The starting design is an 83-residue minibinder of four helices, set against a cupin domain-containing protein from Paraburkholderia.

Target: MSEPPVEKAPTYRAFTSCDIVAAHALSLAAGWPHGGQGTDGTIVPIDSAPQLEPSGAPLAELLLTPTPHCRNQTDHRSLDGKFTCGTWDSTPYHRLAMSYSHYELMHLLEGSVTFVDETGRPATFSRGDIFLVEQGARCSWESREHVAKVLPFIVWHKAVDRPLITPAG

Starting design: ETTLEDLKKFAKKNPKREKMYKKFEKQLKKMKKNGASLDELADFILAFMQQMYAFVKKQVAKGELEKEDEDEMWNILTSYLWN

Computed backbone of the complex, before any changes:
Amino acid sequence: MSEPPVEKAPTYRAFTSCDIVAAHALSLAAGWPHGGQGTDGTIVPIDSAPQLEPSGAPLAELLLTPTPHCRNQTDHRSLDGKFTCGTWDSTPYHRLAMSYSHYELMHLLEGSVTFVDETGRPATFSRGDIFLVEQGARCSWESREHVAKVLPFIVWHKAVDRPLITPAG
Amino acid sequence: ETTLEDLKKFAKKNPKREKMYKKFEKQLKKMKKNGASLDELADFILAFMQQMYAFVKKQVAKGELEKEDEDEMWNILTSYLWN
């Protein structure tokens, strides 16, 4: 006996459109409420007891210390991939400054981290702190103990003007 | 392992992904030789990961790849963004 699957998807977009399609087409014709409402939004809880999975460490070129062991769980990703949130943790590491291509709001759950920006002034945050790294900020990361954070939000990647790799045939 | 190493392993599992990755790798090496900054390299890597994710999503929708492949690539992209 199988348990019915747990549906997480917004019900507005839940229909399997084979495009032919069905109740979708008839629903649109019925004209019920402003079709321009949001991007299929709903209320998404952040898992308070996440099942973190191994994930990749920073680029080797950025690391000043041995490669850390990072983990994460994504609780939400937008359809276009421009917004995501979830929980992340890592063993200690120190990486060179890089420019953030996105906004990242951080809520530290464990440990502490020191950022150094272009002014050379360190900023250290610890458990319980909430802070924002703005898109375009250039800063390093140094953690000397296990660090865990909730990342409730990543906004708008900077547009890349160079051509993307075109798939061969 | 780093995110880039994870991406390489992911790409090697499928001929189309590997073909895309080889072109990306060639361009990345060229950028490094030409003195691209770490920021430029990171932006290019991000753009490619987004392209790979979009490709994998399309292949899964067509039944040519598994949902697990999409989830794996999402984890690689997310890892890159969050660290």

The binder's third helix crosses target Leu59, Ser99 and Ile165. Its fourth runs past target Arg77, and Trp82 rests on the target's strands, just before the terminal Asn83. All structures and binding effects here are computed, not measured.

Problem: Suppose p.Ala42His + p.Trp74Tyr enters the binder. Ala42 has no steady contact, while Trp74 packs against target Arg77, Gly81 and Thr84. What happens to predicted binding?

Solution: It likely improves, and this mutant becomes the current lead. His42 reaches target Met98 and hydrogen-bonds to Ser101. Tyr74 keeps the old packing and adds a hydrogen bond to target Thr84. Either change could supply the gain.

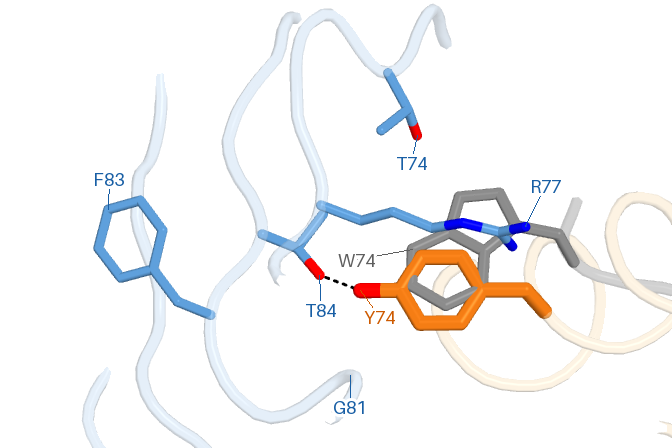
The p.Trp74Tyr site near target Arg77, Gly81 and Thr84, with the old side chain gray, the new one orange and target residues blue. Throughout, dashed lines are the polar contacts of just the one model drawn; the description keeps to bonds found in a majority of the models.

Problem: Is p.His42Asn + p.Tyr74His + p.Thr78Val + p.Asn83Gln predicted to bind more strongly? Besides the two positions just changed, it replaces Thr78, against target Thr84 and Phe153, and Asn83, against target Ala57 and Pro58.

Solution: No, it is predicted to be weaker. His74 and Gln83 find new hydrogen bonds, but Asn42 only grazes target Met98 and Val78 leaves Phe153. The lost packing may outweigh the additions.

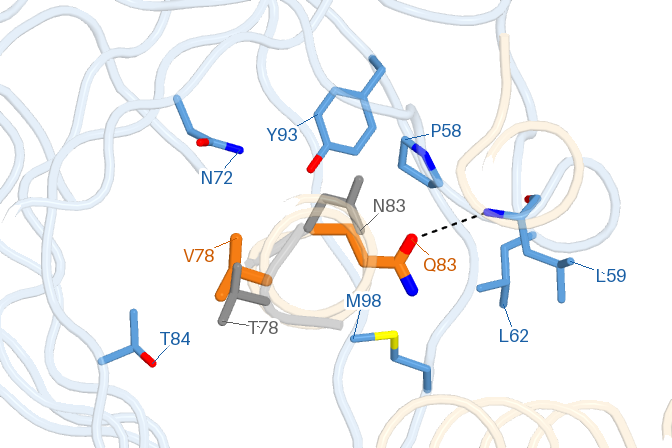
The p.Asn83Gln and p.Thr78Val sites, with target Pro58, Thr84 and Met98.

Problem: True or false: p.Ile45Met + p.Lys57Tyr + p.Glu70Asp + p.Asp71Glu matches the current lead's predicted binding. Ile45 contacts target Leu59, Lys57 bonds to the target backbone at Leu79, and both acids pair with target Arg77.

Solution: False; modelled binding is worse. Asp70 keeps its salt bridge, but Glu71 does not, Tyr57 loses the hydrogen bond and Met45 scarcely meets target Leu59. Keeping a charge apparently does not guarantee the right reach.

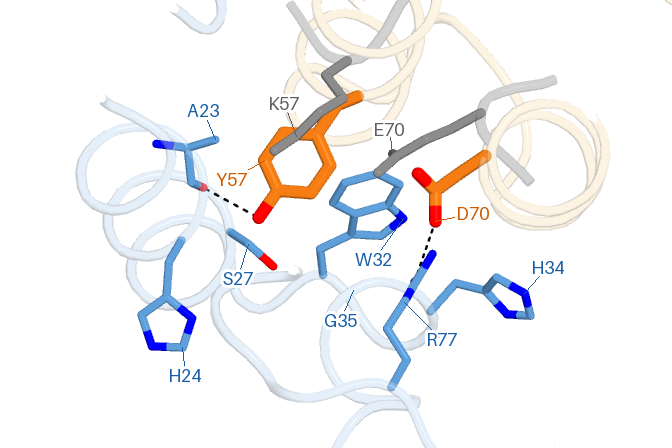
The p.Lys57Tyr and p.Glu70Asp sites, with target His24 and Arg77.

Problem: You need predicted binding at least equal to the current lead's. Does p.Thr3Ser + p.Leu41Ile + p.Tyr80Phe + p.Asn83Asp qualify? Thr3 and Asn83 lie along the target's Gly56 loop, Leu41 has no steady partner, and Tyr80 brushes target Leu59.

Solution: Yes, it is predicted to surpass the current lead, and replaces it. Asp83 forms a salt bridge with target Arg95 and hydrogen bonds with Tyr93, Tyr100 and Lys149. The other changes add little contact, so the new charge pair is the likeliest cause, though it is not tested alone.

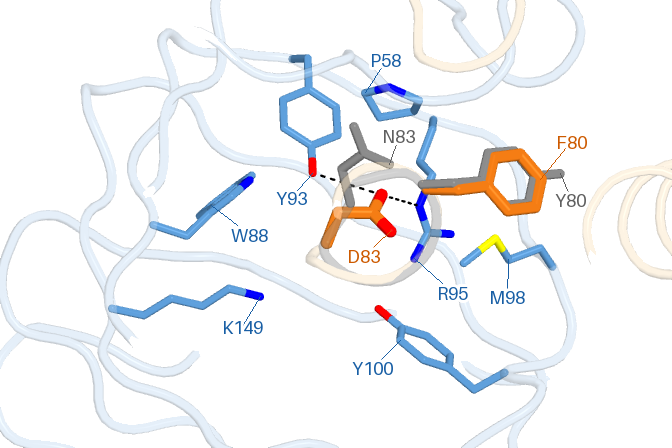
The p.Asn83Asp and p.Tyr80Phe sites, with target Tyr93, Arg95 and Lys149.

Problem: Suppose p.Asp6Leu + p.Lys23Gln + p.Tyr53Trp is introduced. The old residues lightly touch target Gly56, Ile165 and the Arg77 patch, respectively. How does predicted binding respond?

Solution: It likely improves, making this the current lead. Leu6 stays peripheral, but Gln23 settles against target Ile165 and Trp53 covers Arg77, Asp80 and Gly81. Closer packing plausibly helps, since the larger indole ring can span a gap. Binder Lys19 also gains a hydrogen bond to target Gly169.

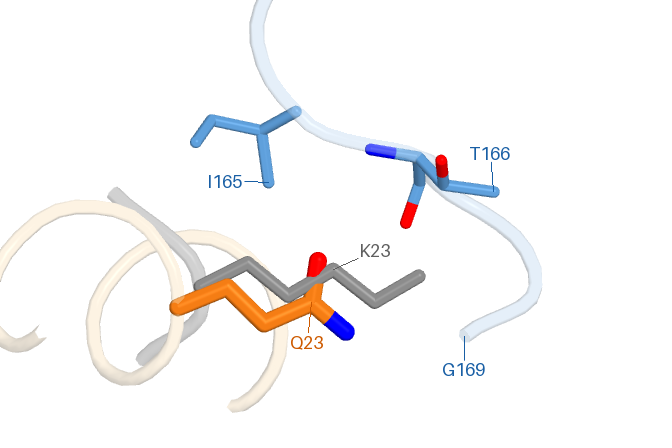
The p.Lys23Gln site, with target Ile165, Thr166 and Gly169.

Problem: Is p.Leu6Gln + p.Asp83Gln a stronger binder in the model? Leu6 skims target Ser55 and Gly56, and Asp83 pairs with target Arg95.

Solution: No, its predicted binding is weaker. Both glutamines hydrogen-bond to the backbone of target Gly56, but these neutral contacts probably cannot replace the salt bridge.

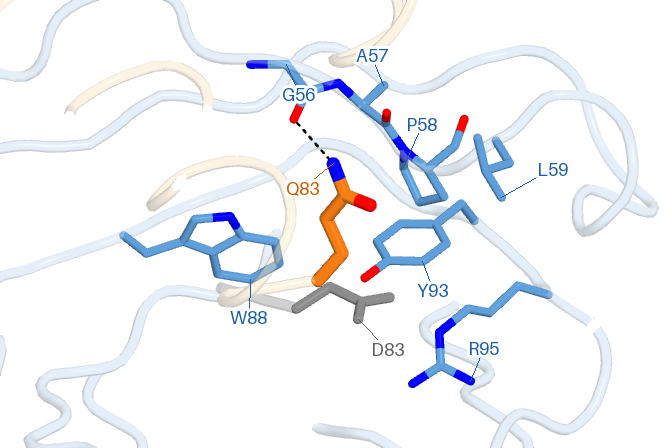
The p.Asp83Gln site, with target Gly56, Ala57 and Arg95.

Problem: True or false: p.Asp39Trp + p.His42Thr leaves predicted binding about the same. Asp39 hydrogen-bonds to target Ser99 and pairs with Arg138, while His42 leans on target Met98.

Solution: False; computed binding is far worse. Trp39 packs against its neighbours on the target but loses the hydrogen bonds and salt bridge, and Thr42 loses target Met98. Bulk seems a poor substitute for charge here.

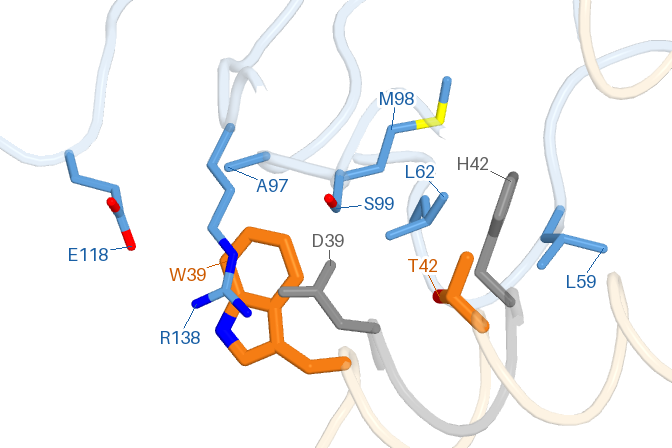
The p.Asp39Trp and p.His42Thr sites, with target Met98, Ser99 and Arg138.

Problem: Does p.Leu46Ile + p.Leu81Ile + p.Asp83Asn at least equal the current lead's predicted binding? Leu46 grazes target Ser101, Leu81 contacts target His102, Phe153 and Val155, and Asp83 pairs with target Arg95.

Solution: No, it is predicted to fall short. Ile46 changes little, but Ile81 loses target Val155 and a backbone hydrogen bond to His102. Asn83 resembles aspartate in shape without its charge, so the salt bridge goes too. Both losses may contribute.

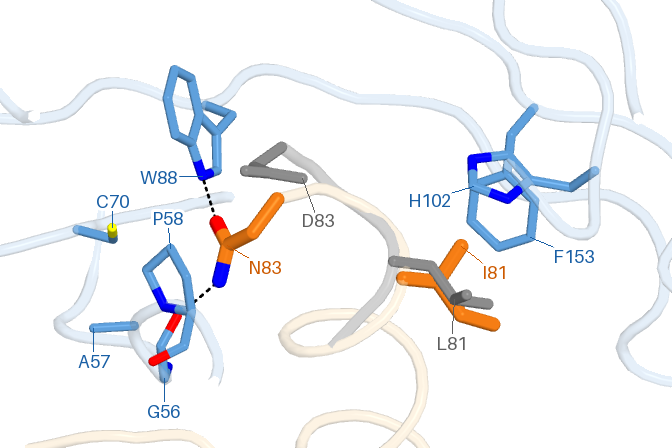
The p.Asp83Asn and p.Leu81Ile sites, with target Pro58, His102 and Phe153.

Problem: Suppose the binder carries p.Trp53Tyr + p.Ala54Glu + p.Tyr74Trp + p.Asp83Gln. Trp53 and Tyr74 flank target Arg77, Ala54 has no steady contact, and Asp83 holds target Arg95. What is expected of binding?

Solution: It probably weakens. Tyr53 trades broad packing for a hydrogen bond to target Arg77, Trp74 bonds to target Thr74 instead of Thr84, and Glu54 finds no partner. Binder positions 70 and 83 both lose salt bridges, a plausible cost.

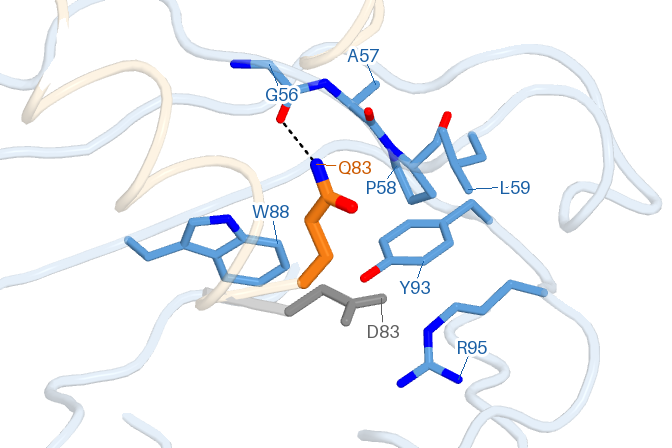
The p.Asp83Gln site, with target Pro58, Tyr93 and Arg95.

Problem: Is p.Leu38Lys + p.Ile41Glu + p.Asp71Glu predicted to bind more tightly? Leu38 sits on target Leu62, Ile41 brushes target Leu59, and Asp71 pairs with target Arg77.

Solution: No, it is predicted to be much weaker. Lys38 gives up the packing, Glu41 approaches the like-charged target Glu61, and Glu71 again misses Arg77. Charges probably suit this leucine patch poorly.

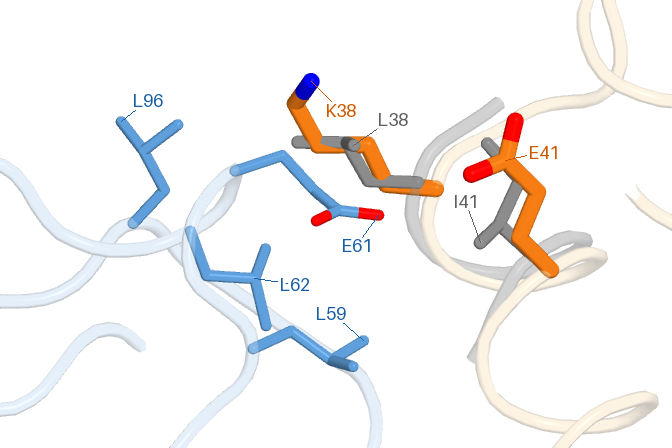
The p.Leu38Lys and p.Ile41Glu sites, with target Leu59, Glu61 and Leu62.

Problem: True or false: p.Met20Glu + p.Lys32Trp + p.Asp39Ser + p.Asp83Leu binds about as well as the current lead in the model. Met20 rests on target Pro167, and the others form salt bridges with target Glu61, Arg138 and Arg95, respectively.

Solution: False; predicted binding is far worse. Trp32 and Leu83 still pack against the target, but all those salt bridges vanish and Glu20 leaves target Pro167. The damage is probably shared.

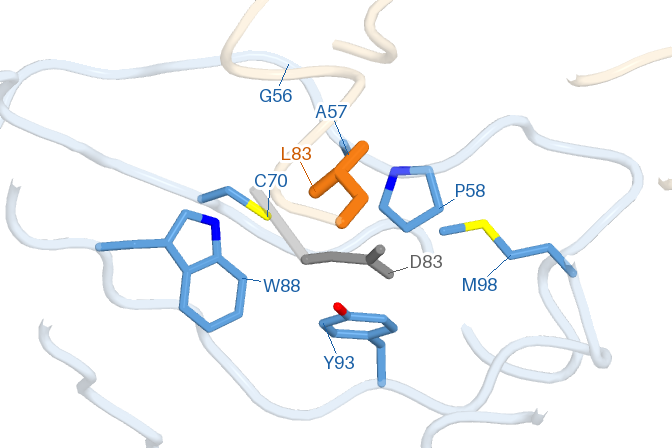
The p.Asp83Leu site, with target Ala57, Pro58 and Trp88.

Problem: You want to keep or improve predicted binding. Will p.Ser3Gly + p.Asp39Pro + p.Phe48Thr do? Ser3 bonds backbone to backbone with target Ala57, Asp39 holds target Ser99 and Arg138, and Phe48 packs against target Ile165.

Solution: No, it is predicted to fall far short. Each replacement makes only glancing contact. Glycine and proline may also unsettle their helices.

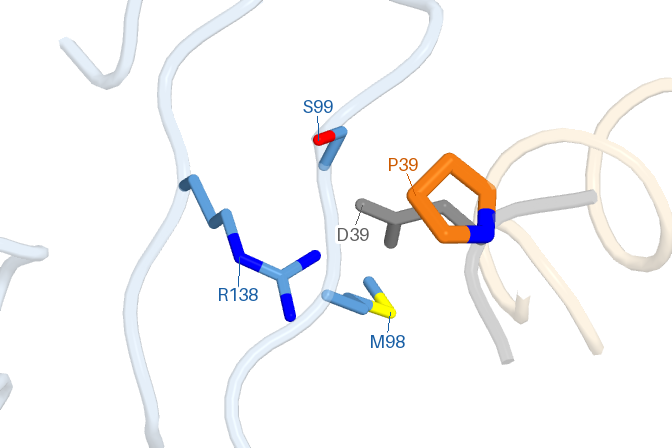
The p.Asp39Pro site, with target Met98, Ser99 and Arg138.

Problem: Suppose p.Ser3Glu + p.Asp83Pro is made. Ser3 bonds to target Ala57, and Asp83 engages target Tyr93 and Arg95. Where does predicted binding go?

Solution: It likely weakens sharply. Both new residues pack against target Pro58, but the Ala57 bond and Arg95 salt bridge disappear. Pro83 still makes backbone hydrogen bonds, which suggests these are not enough.

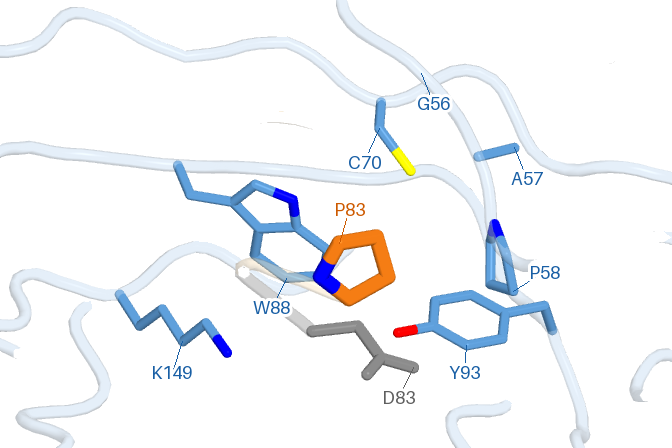
The p.Asp83Pro site, with target Pro58, Tyr93 and Lys149.

Problem: Is p.Glu1Ile + p.Leu38Phe + p.Lys67Met + p.Tyr74Phe expected to bind more strongly? Glu1 bonds to target Ala57, Leu38 contacts target Leu62, Lys67 sits near the like-charged target Arg77, and Tyr74 bonds to target Thr84.

Solution: No, modelled binding is weaker, although Ile1 keeps its backbone bond, Phe38 packs more widely and Met67 removes a repulsion. Phe74, lacking a hydroxyl, loses target Thr84 and Gly81, which may outweigh those gains.

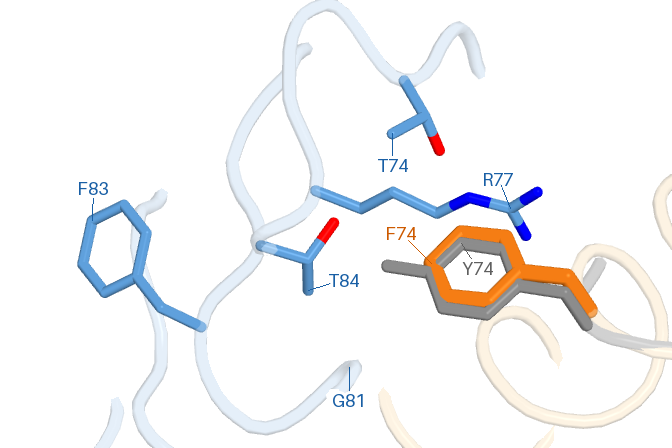
The p.Tyr74Phe site, with target Arg77, Gly81 and Thr84.

Problem: True or false: p.His42Ala + p.Trp53Tyr + p.Tyr74Trp + p.Asp83Asn ties with the current lead in predicted binding. The outgoing residues engage target Met98, Arg77, Thr84 and Arg95, respectively.

Solution: False; it is predicted to bind far worse. All four positions revert to their starting residues, giving up the Met98 and Asp80 packing, the Thr84 hydrogen bond and the Arg95 salt bridge on the target. These contacts seem to matter collectively.

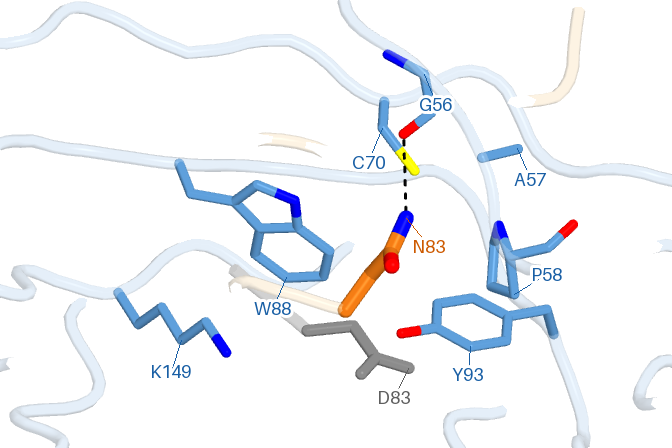
The p.Asp83Asn site, with target Gly56, Pro58 and Trp88.

Problem: Does p.Ile45Arg + p.Phe48Leu + p.Gln50Val + p.Ser79Met meet the current lead's standard of predicted binding? Ile45 and Phe48 pack against target Leu59 and Ile165, Gln50 skims target Val155 and His157, and Ser79 bonds to target Gly56.

Solution: No, it is predicted to fall far below. The mutant cannot be placed reliably on the target, so contacts offer no explanation. Arginine on a hydrophobic patch is one possible cause.

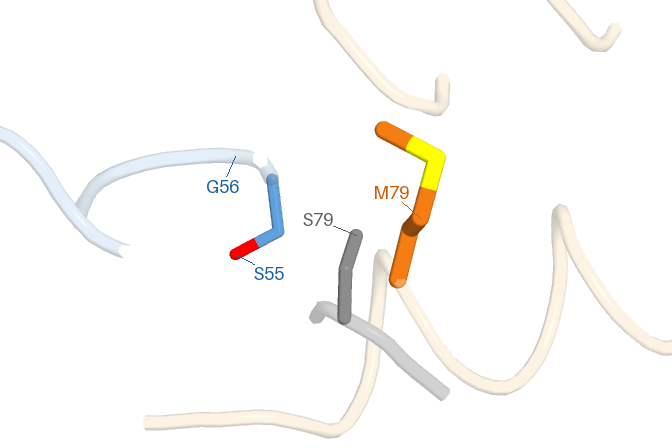
The p.Ser79Met site, with target Ser55 and Gly56.

Problem: Suppose p.His42Tyr + p.Asp83Met is introduced, where His42 contacts target Met98 and Asp83 pairs with target Arg95. What happens to computed binding?

Solution: It probably weakens. Tyr42 preserves the packing, and Met83 also reaches target Met98 but cannot form a salt bridge. Suspicion falls mainly on position 83.

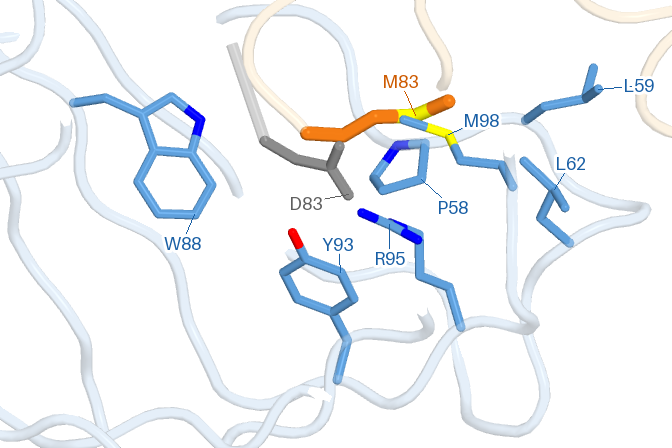
The p.Asp83Met site, with target Pro58, Arg95 and Met98.

Problem: Is p.Gln51Met + p.Trp53Leu + p.Thr78Trp a stronger binder by prediction? Gln51 hydrogen-bonds to the backbone of target Leu164 and Ile165, Trp53 covers target Arg77, and Thr78 touches target Phe153.

Solution: No, it is predicted to be weaker. Met51 loses its hydrogen bonds and Leu53 has no steady contact. Trp78 bonds to target Thr84 while binder Tyr74 stops doing so, which suggests an exchange more than a gain.

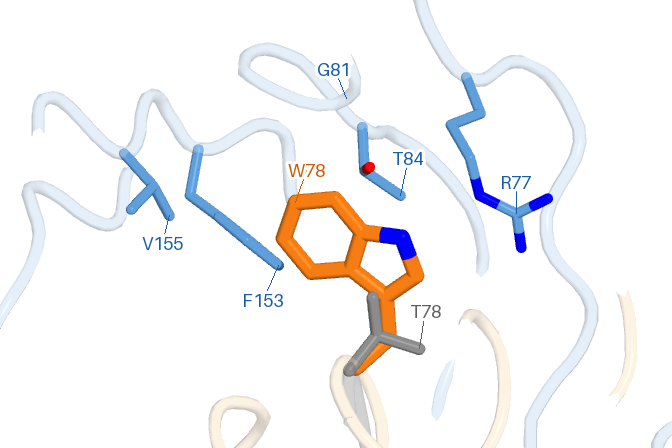
The p.Thr78Trp site, with target Gly81, Thr84 and Phe153.

The best design overall is the fifth mutant, which also carries the changes of the first and fourth. It is predicted to bind far better than the start, with a confidently modelled interface.

Final design: ETSLELLKKFAKKNPKREKMYKQFEKQLKKMKKNGASLDEIHDFILAFMQQMWAFVKKQVAKGELEKEDEDEMYNILTSFLWD

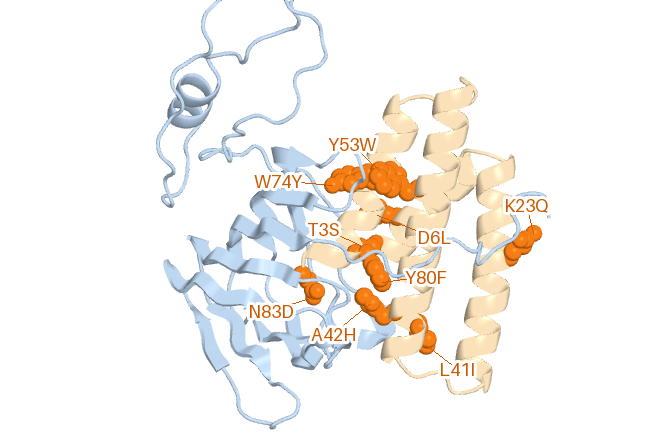
The final complex, with the target pale blue, the binder pale orange and side chains that differ from the start as orange spheres.

Because changes always come in groups, each position's role is an inference. The predictions favor acids facing the target's arginines: binder Asp83 at Arg95, Asp39 at Arg138, and Glu70 and Asp71 at Arg77. They also favor rings, with binder Trp53 over target Arg77, Tyr74 bonding to Thr84, His42 against Met98, and the never-varied Trp82 on the strands. Binder Leu38, Ile45, Phe48 and Leu81 supply hydrophobic packing, while Gln51 holds the backbone of the target's tail. The predictions disfavor removing the charge at binder position 39 or 83, lengthening Asp71, shrinking Trp53, and placing charged side chains against target Leu59 and Leu62.